The target is the molybdopterin synthase sulfur carrier subunit from a Rhodothermaceae bacterium.

Target sequence: MLSFKIQLYSVLKSKLKAESVDLETQPGITVSEFLDLACEQYPAMAPYRSVMRLAVNQTYSRDSSIIQDGDEIAIITPVSGG

Starting antibody Fv, with each chain numbered sequentially: VH: EVQLVQSGAEVKKPGASVKVSCKASGYTLTYYAIHWVRQAPGQGLEWIGGINELFDKIIYRRKFQGRVTMTADTSTSTVYMELSSLRSEDTAVYYCARHDYDYFDYWGQGTLVTVSS VL: DVQVTQSPSSLSASVGDRVTITCRSSQSALDIYGFDALSWYLHKPGKAPQLLIYEASDRASGVPDRFSGSGSGTDFTLTISSLQPEDFATYYCMQEKGGRFTFGQGTKVEIK

Modelled complex:
């Protein structure tokens, strides 16, 4: 199991009432799978799943990119729907 | 399993309106926008518009502005598209589709609307 | 307004052939996140369209490896590396910009 601290901004920060949250995952998961797991553990994120982007080490990452141990993770949502 | 199930085929006269339904299951309707796309005989796919309940946003292709209305009933997980002042060129198969990011991942089975005298 | 043009409009190919379809847009598909908002769909008569490729090159779940997408900005390509009997269909690219969507006119792939 790998452990990540997920930085939150804007609406997610407000909805979860936190600046960051923790998530544990198996190694080798994709950005897309990471976001799915985050929405499962933190249901307040689920309404935004279709507009969430993952920033990995301060660079937006594609759905198919693999999350590595030690990656710095933030979830970004747009101000308006896409 | 995500599913979008549309209402059945309709036959209408010119000048009438049609209202097509799209019932979503396997996910929470308001978490994803629903868009409508049509295909007239011998033509390609044409985007009509979409409704996003999460952001209280509705967008119509300019061509349809003033003739199309999209609504949602969250209690029944159903989105509706109503097209008014029908003409023969509105004869088409109408699809609903679920909007994820910048693409459409799940589609309804289609609803044939025939406009004839 | 965004204009999206596919090439060719139709083609005939044999099972096993490599097929290439292009999509050109009048406006860049690149979004503020650095991804191209361009997707590819397969459509057969009597069936719903099916998503194949999103964000130019990401394969949708359950789509076979023979389908690949490439390109950026205004020019994009769908490649079928070895055409199968189930692959004859009409293929569409679609671009999102400003919350609006534009389909290419379609490319009909017929098996010889």
């Amino acid at each position: 199991m790998l452990s990540f601290k997920i930085q939150l901004y804007s609406v997610l920060k407000s909805k979860l009432k936190a600046e960051s949250v923790d998530l544990e995952t198996q190694p080798g998961i994709t950005v897309s799978e990471f976001l799915d797991l985050a929405c499962e553990q933190y249901p307040a994120m689920a309404p935004y799943r279709s507009v969430m982007r993952l920033a990995v080490n301060q660079t937006y990452s594609r759905d198919s990119s693999i999350i590595q141990d030690g990656d710095e993770i933030a979830i970004i949502t747009p101000v308006s729907g896409g | 399993e995500v599913q979008l199930v549309q209402s059945g085929a309709e036959v209408k006269k010119p000048g009438a309106s049609v209202k097509v339904s799209c019932k979503a299951s396997g996910y929470t309707l308001t978490y994803y926008a629903i868009h409508w796309v049509r295909q007239a005989p011998g033509q390609g796919l044409e985007w009509i518009g979409g409704i996003n309940e999460l952001f209280d946003k509705i967008i119509y292709r300019r061509k349809f502005q003033g003739r199309v209305t999209m609504t949602a009933d969250t209690s029944t997980s159903t989105v509706y598209m109503e097209l008014s002042s029908l003409r023969s060129e509105d004869t088409a198969v109408y699809y609903c589709a679920r909007h994820d990011y910048d693409y459409f991942d799940y589609w309804g089975q289609g609803t044939l609307v025939t406009v004839s005298s | 307004d965004v204009q999206v043009t596919q090439s060719p409009s139709s083609l005939s190919a044999s099972v096993g052939d490599r097929v290439t379809i292009t999509c050109r847009s009048s406006q860049s598909a690149l979004d503020i996140y650095g991804f191209d908002a361009l997707s590819w769909y397969l459509h057969k008569p009597g069936k719903a369209p099916q998503l194949l490729i999103y964000e130019a090159s990401d394969r949708a779940s359950g789509v076979p490896d023979r389908f690949s997408g490439s390109g950026s900005g205004t020019d994009f390509t769908l490649t079928i590396s070895s055409l199968q009997p189930e692959d004859f269909a009409t293929y569409y690219c679609m671009q999102e910009k400003g919350g609006r969507f534009t389909f290419g006119q379609g490319t009909k792939v017929e098996i010889k």

All structures and binding effects described here are computed predictions, not experimental measurements.

What does tyrosine in place of heavy His99 do? Predicted binding is greatly reduced. This CDR-H3 histidine only grazes target Ser50 and Gly82, yet with tyrosine the complex cannot be modelled reliably. The larger ring may not fit, though such faint contacts do not settle the cause.

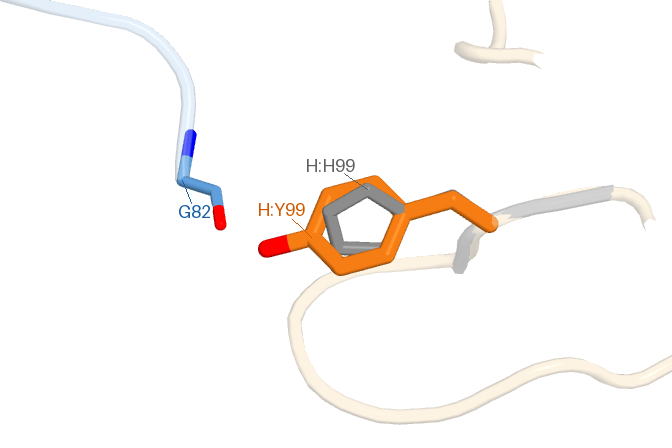
Tyrosine (orange) in place of heavy His99 (gray), overlaid on the parent's pose, with target Gly82 (blue). Each close-up shows one of several predicted models, with close polar atoms joined by dashes; some don't hold up in repeat predictions, and the text doesn't count them.

How does leucine fare in place of light Asp58? Predicted affinity falls sharply. The CDR-L2 aspartate forms a salt bridge with target Arg62, which uncharged leucine cannot supply, and the design has no dependable pose.

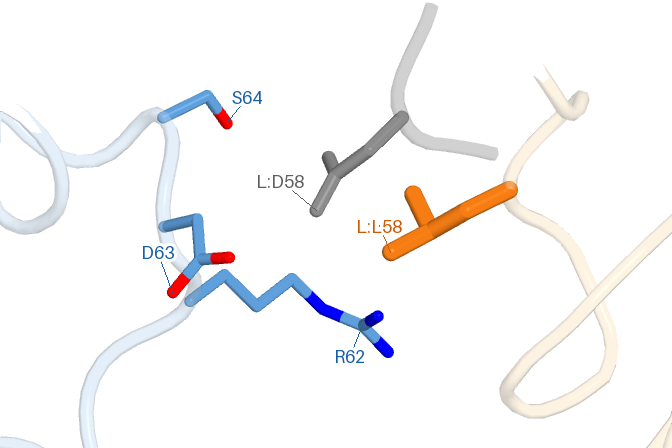
Leucine in place of light Asp58, with target Arg62, Asp63 and Ser64.

What about valine in place of heavy Phe55? It is computed to be strongly unfavorable. The CDR-H2 ring rests against target Val51, Ser80 and Gly81. Valine probably lacks the reach to cover that patch, although no clear binding mode emerges to check.

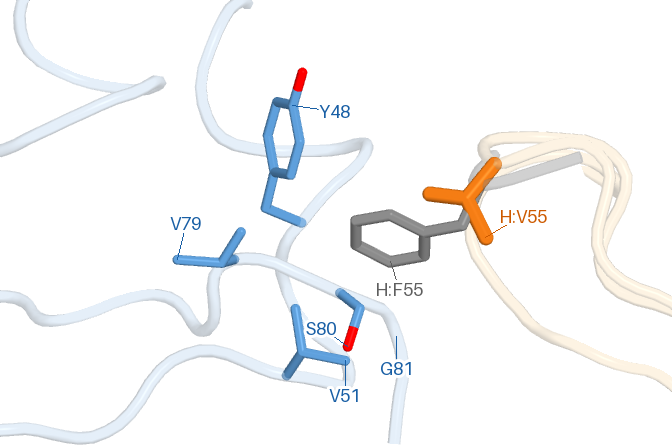
Valine in place of heavy Phe55, overlaid on the parent's pose, with target Val51, Ser80 and Gly81.

What happens with arginine in place of heavy Tyr101? Predicted binding is improved, and this design becomes the parent sequence. The CDR-H3 tyrosine lies along target Ser50 through Arg53, hydrogen bonding to Arg49 and the Met52 backbone. Arginine keeps a backbone hydrogen bond with target Ser50 and the packing against Arg53, and adds a salt bridge to Asp63. That pairing appears to outweigh both the lost contacts and the nearby positive charges of target Arg49 and Arg53.

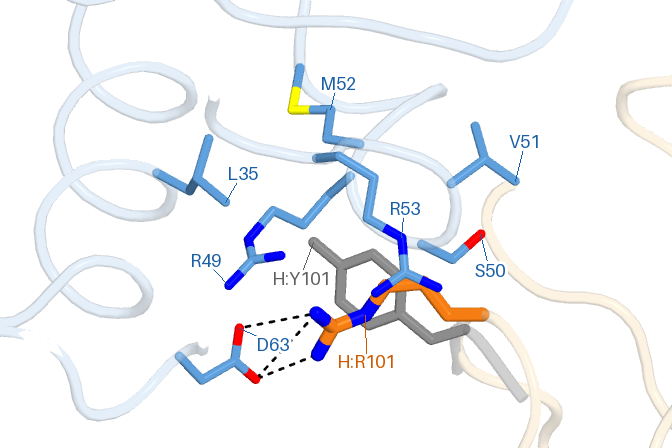
Arginine in place of heavy Tyr101, with target Arg49, Ser50, Arg53 and Asp63.

How does proline behave in place of light Asp58? It is expected to reduce affinity. Proline touches target Arg62 but forms no salt bridge, and the hydrogen bonds from light Tyr54 to target Asp63 and from light Ser57 to target Arg62 disappear. A new bond from heavy Arg101 to the target Met52 backbone seems insufficient compensation.

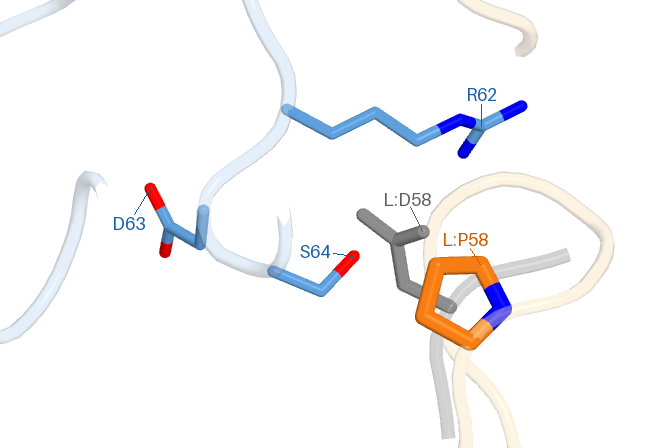
Proline in place of light Asp58, with target Arg62, Asp63 and Ser64.

What follows from glutamate in place of light Ser57? Predicted affinity rises, and the substitution joins the parent sequence. The CDR-L2 serine hydrogen bonds to target Arg62, whereas glutamate lies against that arginine and forms a salt bridge with it. Both length and charge may contribute.

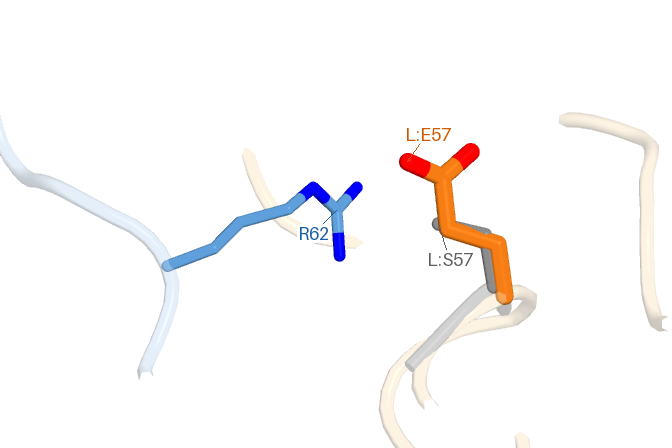
Glutamate in place of light Ser57, with target Arg62.

What is the effect of methionine in place of heavy Tyr31? It is predicted to diminish binding severely. The CDR-H1 tyrosine sits on Ala46 and Pro47 in a target helix, while its backbone hydrogen bonds to target Ser50. The methionine design cannot be placed with confidence, perhaps because a flexible chain poorly imitates a flat ring.

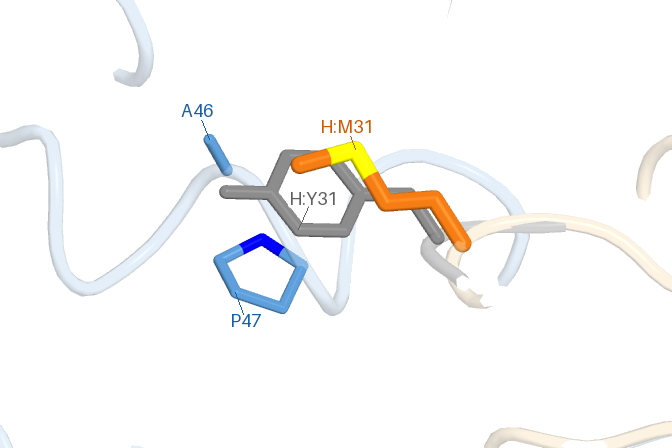
Methionine in place of heavy Tyr31, with target Ala46 and Pro47.

What if a design combines aspartate in place of heavy Tyr32, glutamate in place of heavy Asp100 and leucine in place of light Asp58? Predicted binding is greatly reduced, with no trustworthy pose. In the parent sequence, heavy Tyr32 leans on target Ser50, heavy Asp100 skims target Arg49 and Ser50, and light Asp58 pairs with target Arg62. The leucine, very unfavorable alone in the starting design, could be enough to explain this.

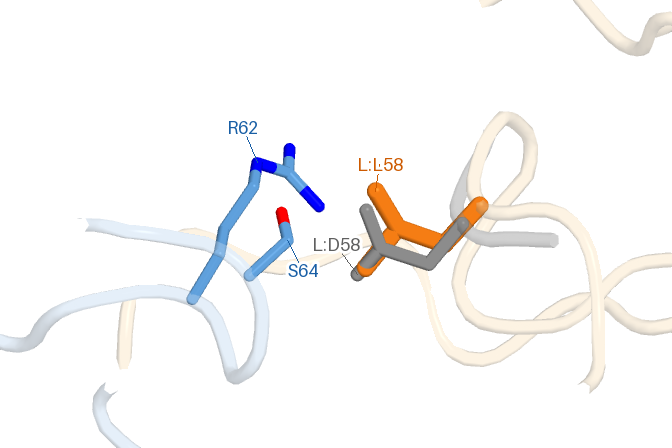
Leucine in place of light Asp58, with target Arg62 and Ser64.

How does serine fare in place of heavy Asp100? Predicted binding is essentially unchanged, so the parent sequence keeps aspartate. Marginal contact with target Arg49 and Ser50 becomes marginal contact with Ser50 alone, suggesting that this CDR-H3 charge contributes little.

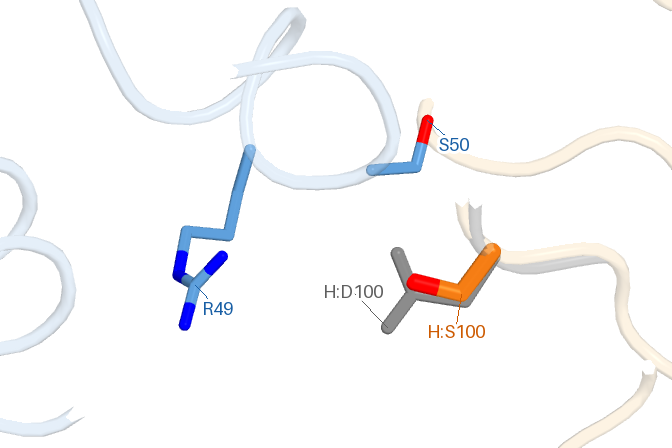
Serine in place of heavy Asp100, with target Arg49 and Ser50.

What comes of serine in place of heavy Tyr31, aspartate in place of heavy Asn52 and tyrosine in place of heavy Asp102? Together they are computed to be strongly unfavorable. Serine keeps contact with target Pro47 and Ser50 but loses Ala46, and neither residue at heavy position 52 steadily touches the target. Target Arg53 loses its salt bridges to heavy Asp102 and light Asp31. New packing elsewhere, including light Phe35 against target Arg53, apparently falls short, but no single substitution can be blamed.

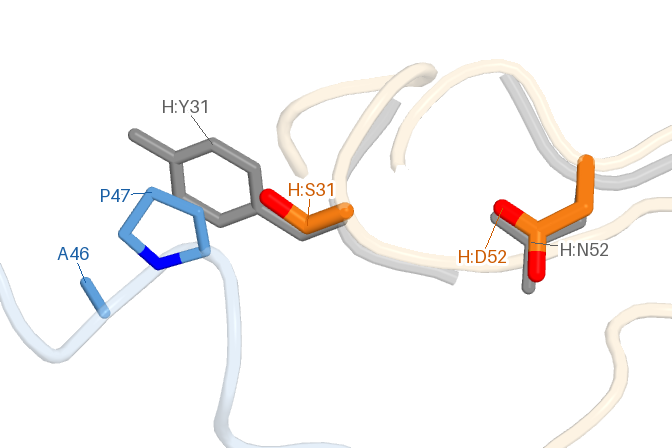
Serine in place of heavy Tyr31 and aspartate in place of heavy Asn52, with target Ala46 and Pro47.

What does tryptophan in place of light Tyr33 do? Predicted affinity falls. The CDR-L1 tyrosine rests on target Arg53 and Tyr60, and tryptophan retains these while reaching Ile76 and Pro78 as well. The broader contact does not explain the loss.

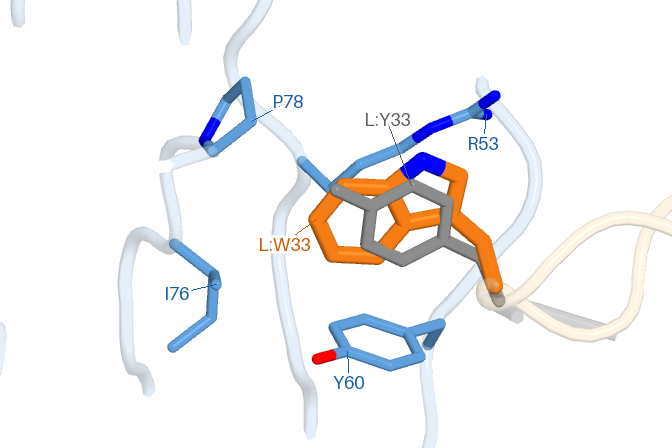
Tryptophan in place of light Tyr33, with target Arg53, Tyr60, Ile76 and Pro78.

What about asparagine in place of heavy Tyr32? Predicted binding stays about the same, and tyrosine is retained. This CDR-H1 position largely lets go of target Ser50, while heavy Asp100 settles against that serine and may compensate.

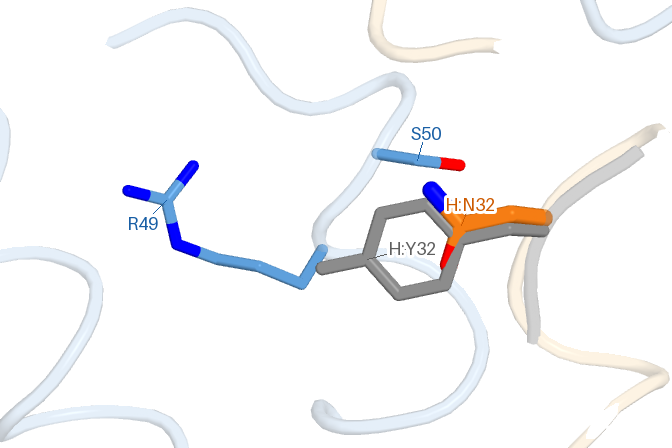
Asparagine in place of heavy Tyr32, with target Arg49 and Ser50.

How does phenylalanine behave in place of heavy Tyr31? It is expected to reduce affinity. Packing on target Ala46 and Pro47 persists, as does the backbone hydrogen bond to Ser50. The tyrosine hydroxyl therefore seems to matter, though the contacts do not show why.

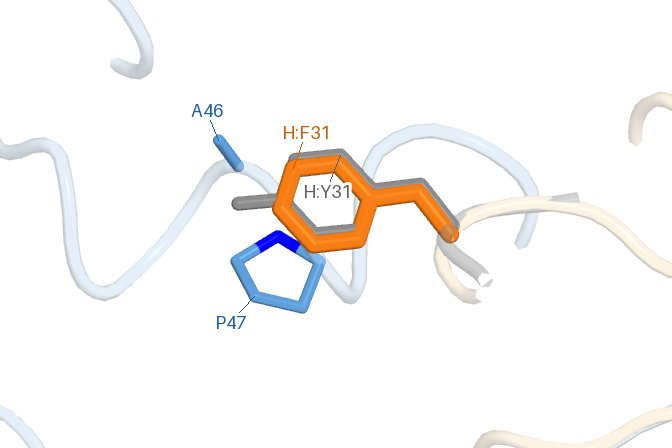
Phenylalanine in place of heavy Tyr31, with target Ala46 and Pro47.

What happens with tryptophan in place of heavy Arg101? Predicted affinity falls steeply. Tryptophan keeps the backbone bond with target Ser50 and covers Val51, Met52 and Arg53, but the salt bridge to Asp63 is gone, and heavy Phe55 loses contact with target Ser80. As with tyrosine, aromatic packing here appears to be worth less than the charge pair.

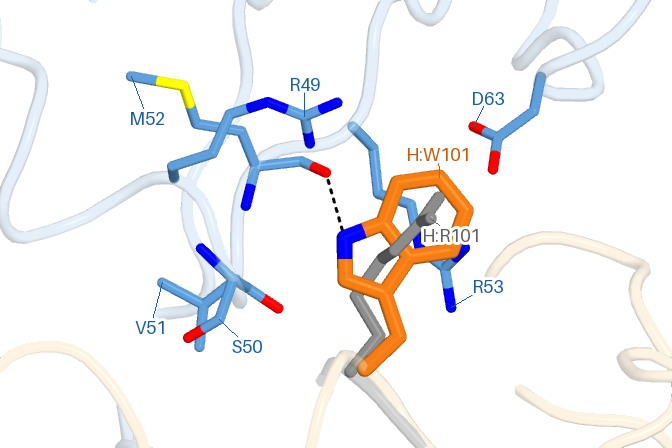
Tryptophan in place of heavy Arg101, with target Ser50, Val51, Met52, Arg53 and Asp63.

What is the effect of valine in place of heavy Tyr31? Predicted binding is greatly reduced, and the model finds no reliable arrangement. A short, branched side chain probably cannot cover target Ala46 and Pro47 as a ring does.

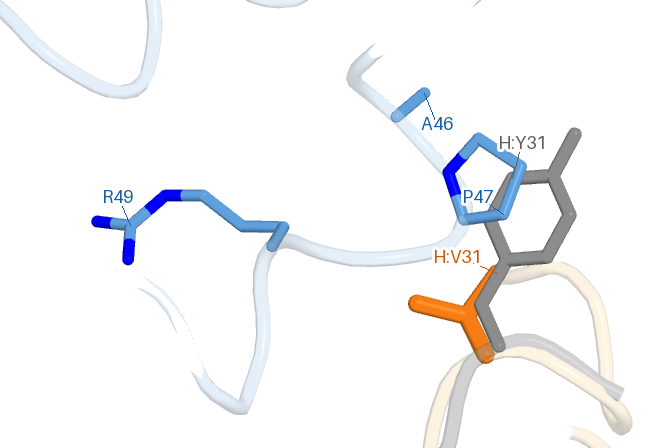
Valine in place of heavy Tyr31, with target Ala46, Pro47 and Arg49.

How does phenylalanine fare in place of light Tyr33? It is predicted to diminish binding. The ring still meets target Arg53 and Tyr60, and now Pro78 too. Both phenylalanine and tryptophan lack the hydroxyl, which hints at a role for it that the contacts do not reveal.

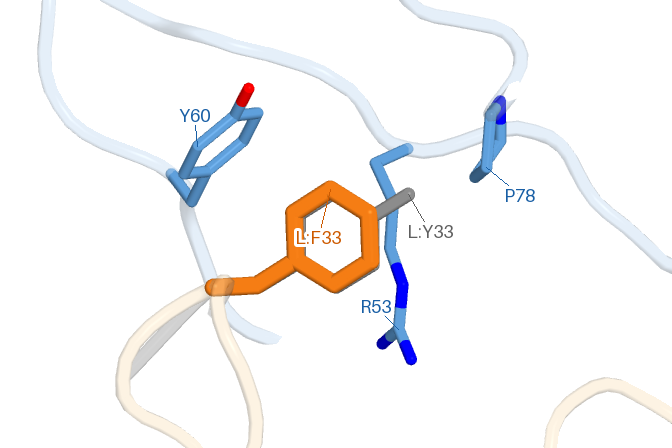
Phenylalanine in place of light Tyr33, with target Arg53, Tyr60 and Pro78.

What does arginine in place of heavy His99 do? It is computed to be favorable and enters the parent sequence. Histidine and arginine both merely brush target Ser50, so the contacts leave this gain unexplained.

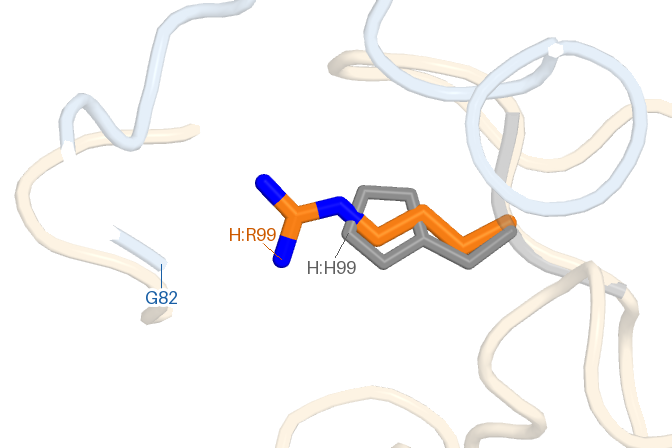
Arginine in place of heavy His99, with target Gly82.

What if a design combines phenylalanine in place of heavy Asp100, threonine in place of heavy Asp102 and isoleucine in place of light Glu57? The set is predicted to boost binding and is kept. Phenylalanine presses against target Arg49 and Ser50, where aspartate hardly made contact. Threonine gives up the salt bridge to target Arg53, and isoleucine stays against target Arg62 without pairing charges. Light Phe35 gains packing on target Arg53, while heavy Tyr31 loses its backbone bond to target Ser50. Added packing may outweigh the lost polar contacts, but the individual effects cannot be separated.

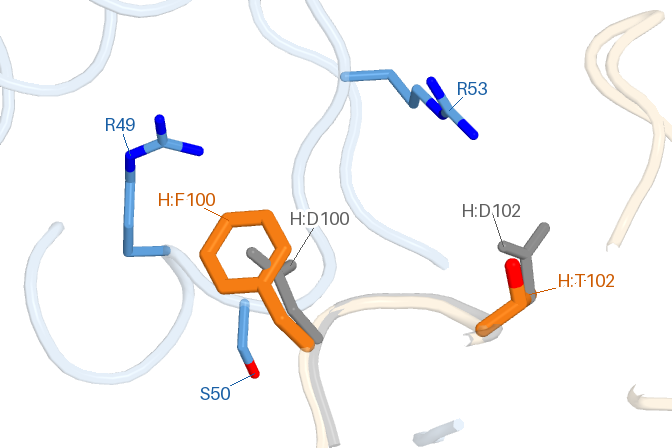
Phenylalanine in place of heavy Asp100 and threonine in place of heavy Asp102, with target Arg49, Ser50 and Arg53.

This design is the best of the series, with a confidently modelled interface and predicted binding greatly improved over the start. It carries heavy Arg99, Phe100, Arg101 and Thr102, along with light Ile57.

Final sequence: VH: EVQLVQSGAEVKKPGASVKVSCKASGYTLTYYAIHWVRQAPGQGLEWIGGINELFDKIIYRRKFQGRVTMTADTSTSTVYMELSSLRSEDTAVYYCARRFRTYFDYWGQGTLVTVSS VL: DVQVTQSPSSLSASVGDRVTITCRSSQSALDIYGFDALSWYLHKPGKAPQLLIYEAIDRASGVPDRFSGSGSGTDFTLTISSLQPEDFATYYCMQEKGGRFTFGQGTKVEIK

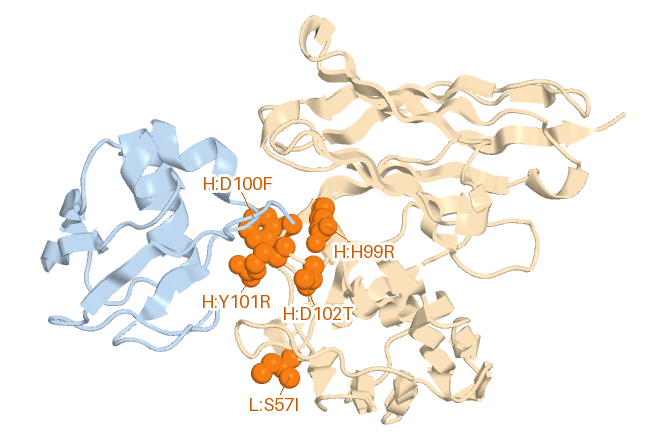
The whole final complex, with the target pale blue, the binder pale orange and side chains that differ from the start as orange spheres.

Against this target, the predictions favor a binder that matches the charges of Arg53, Arg62 and Asp63. Heavy position 101 does best as an arginine reaching target Asp63, and light position 58 as an aspartate facing target Arg62. Light Asp31 and Glu55 pair with target Arg53, though neither is varied here. Light position 57 seems to suit a side chain that lies against target Arg62, with or without a charge.

Around these charges, the predictions favor aromatic rings: tyrosine at heavy 31 on target Ala46 and Pro47, phenylalanine at heavy 55 by target Val51 and Gly81, and tyrosine at light 33 on target Arg53 and Tyr60. Phenylalanine at heavy 100 is supported only in combination. Arginine is preferred at heavy 99, where it hydrogen bonds to the target Gly82 backbone in the final model.

The predictions argue against aromatics at heavy 101, tyrosine at heavy 99, removing the acid at light 58 and giving up the rings at heavy 31 or 55. Even phenylalanine in place of heavy Tyr31 or light Tyr33 lowers predicted affinity, so preserving or adding contacts does not by itself make a better design.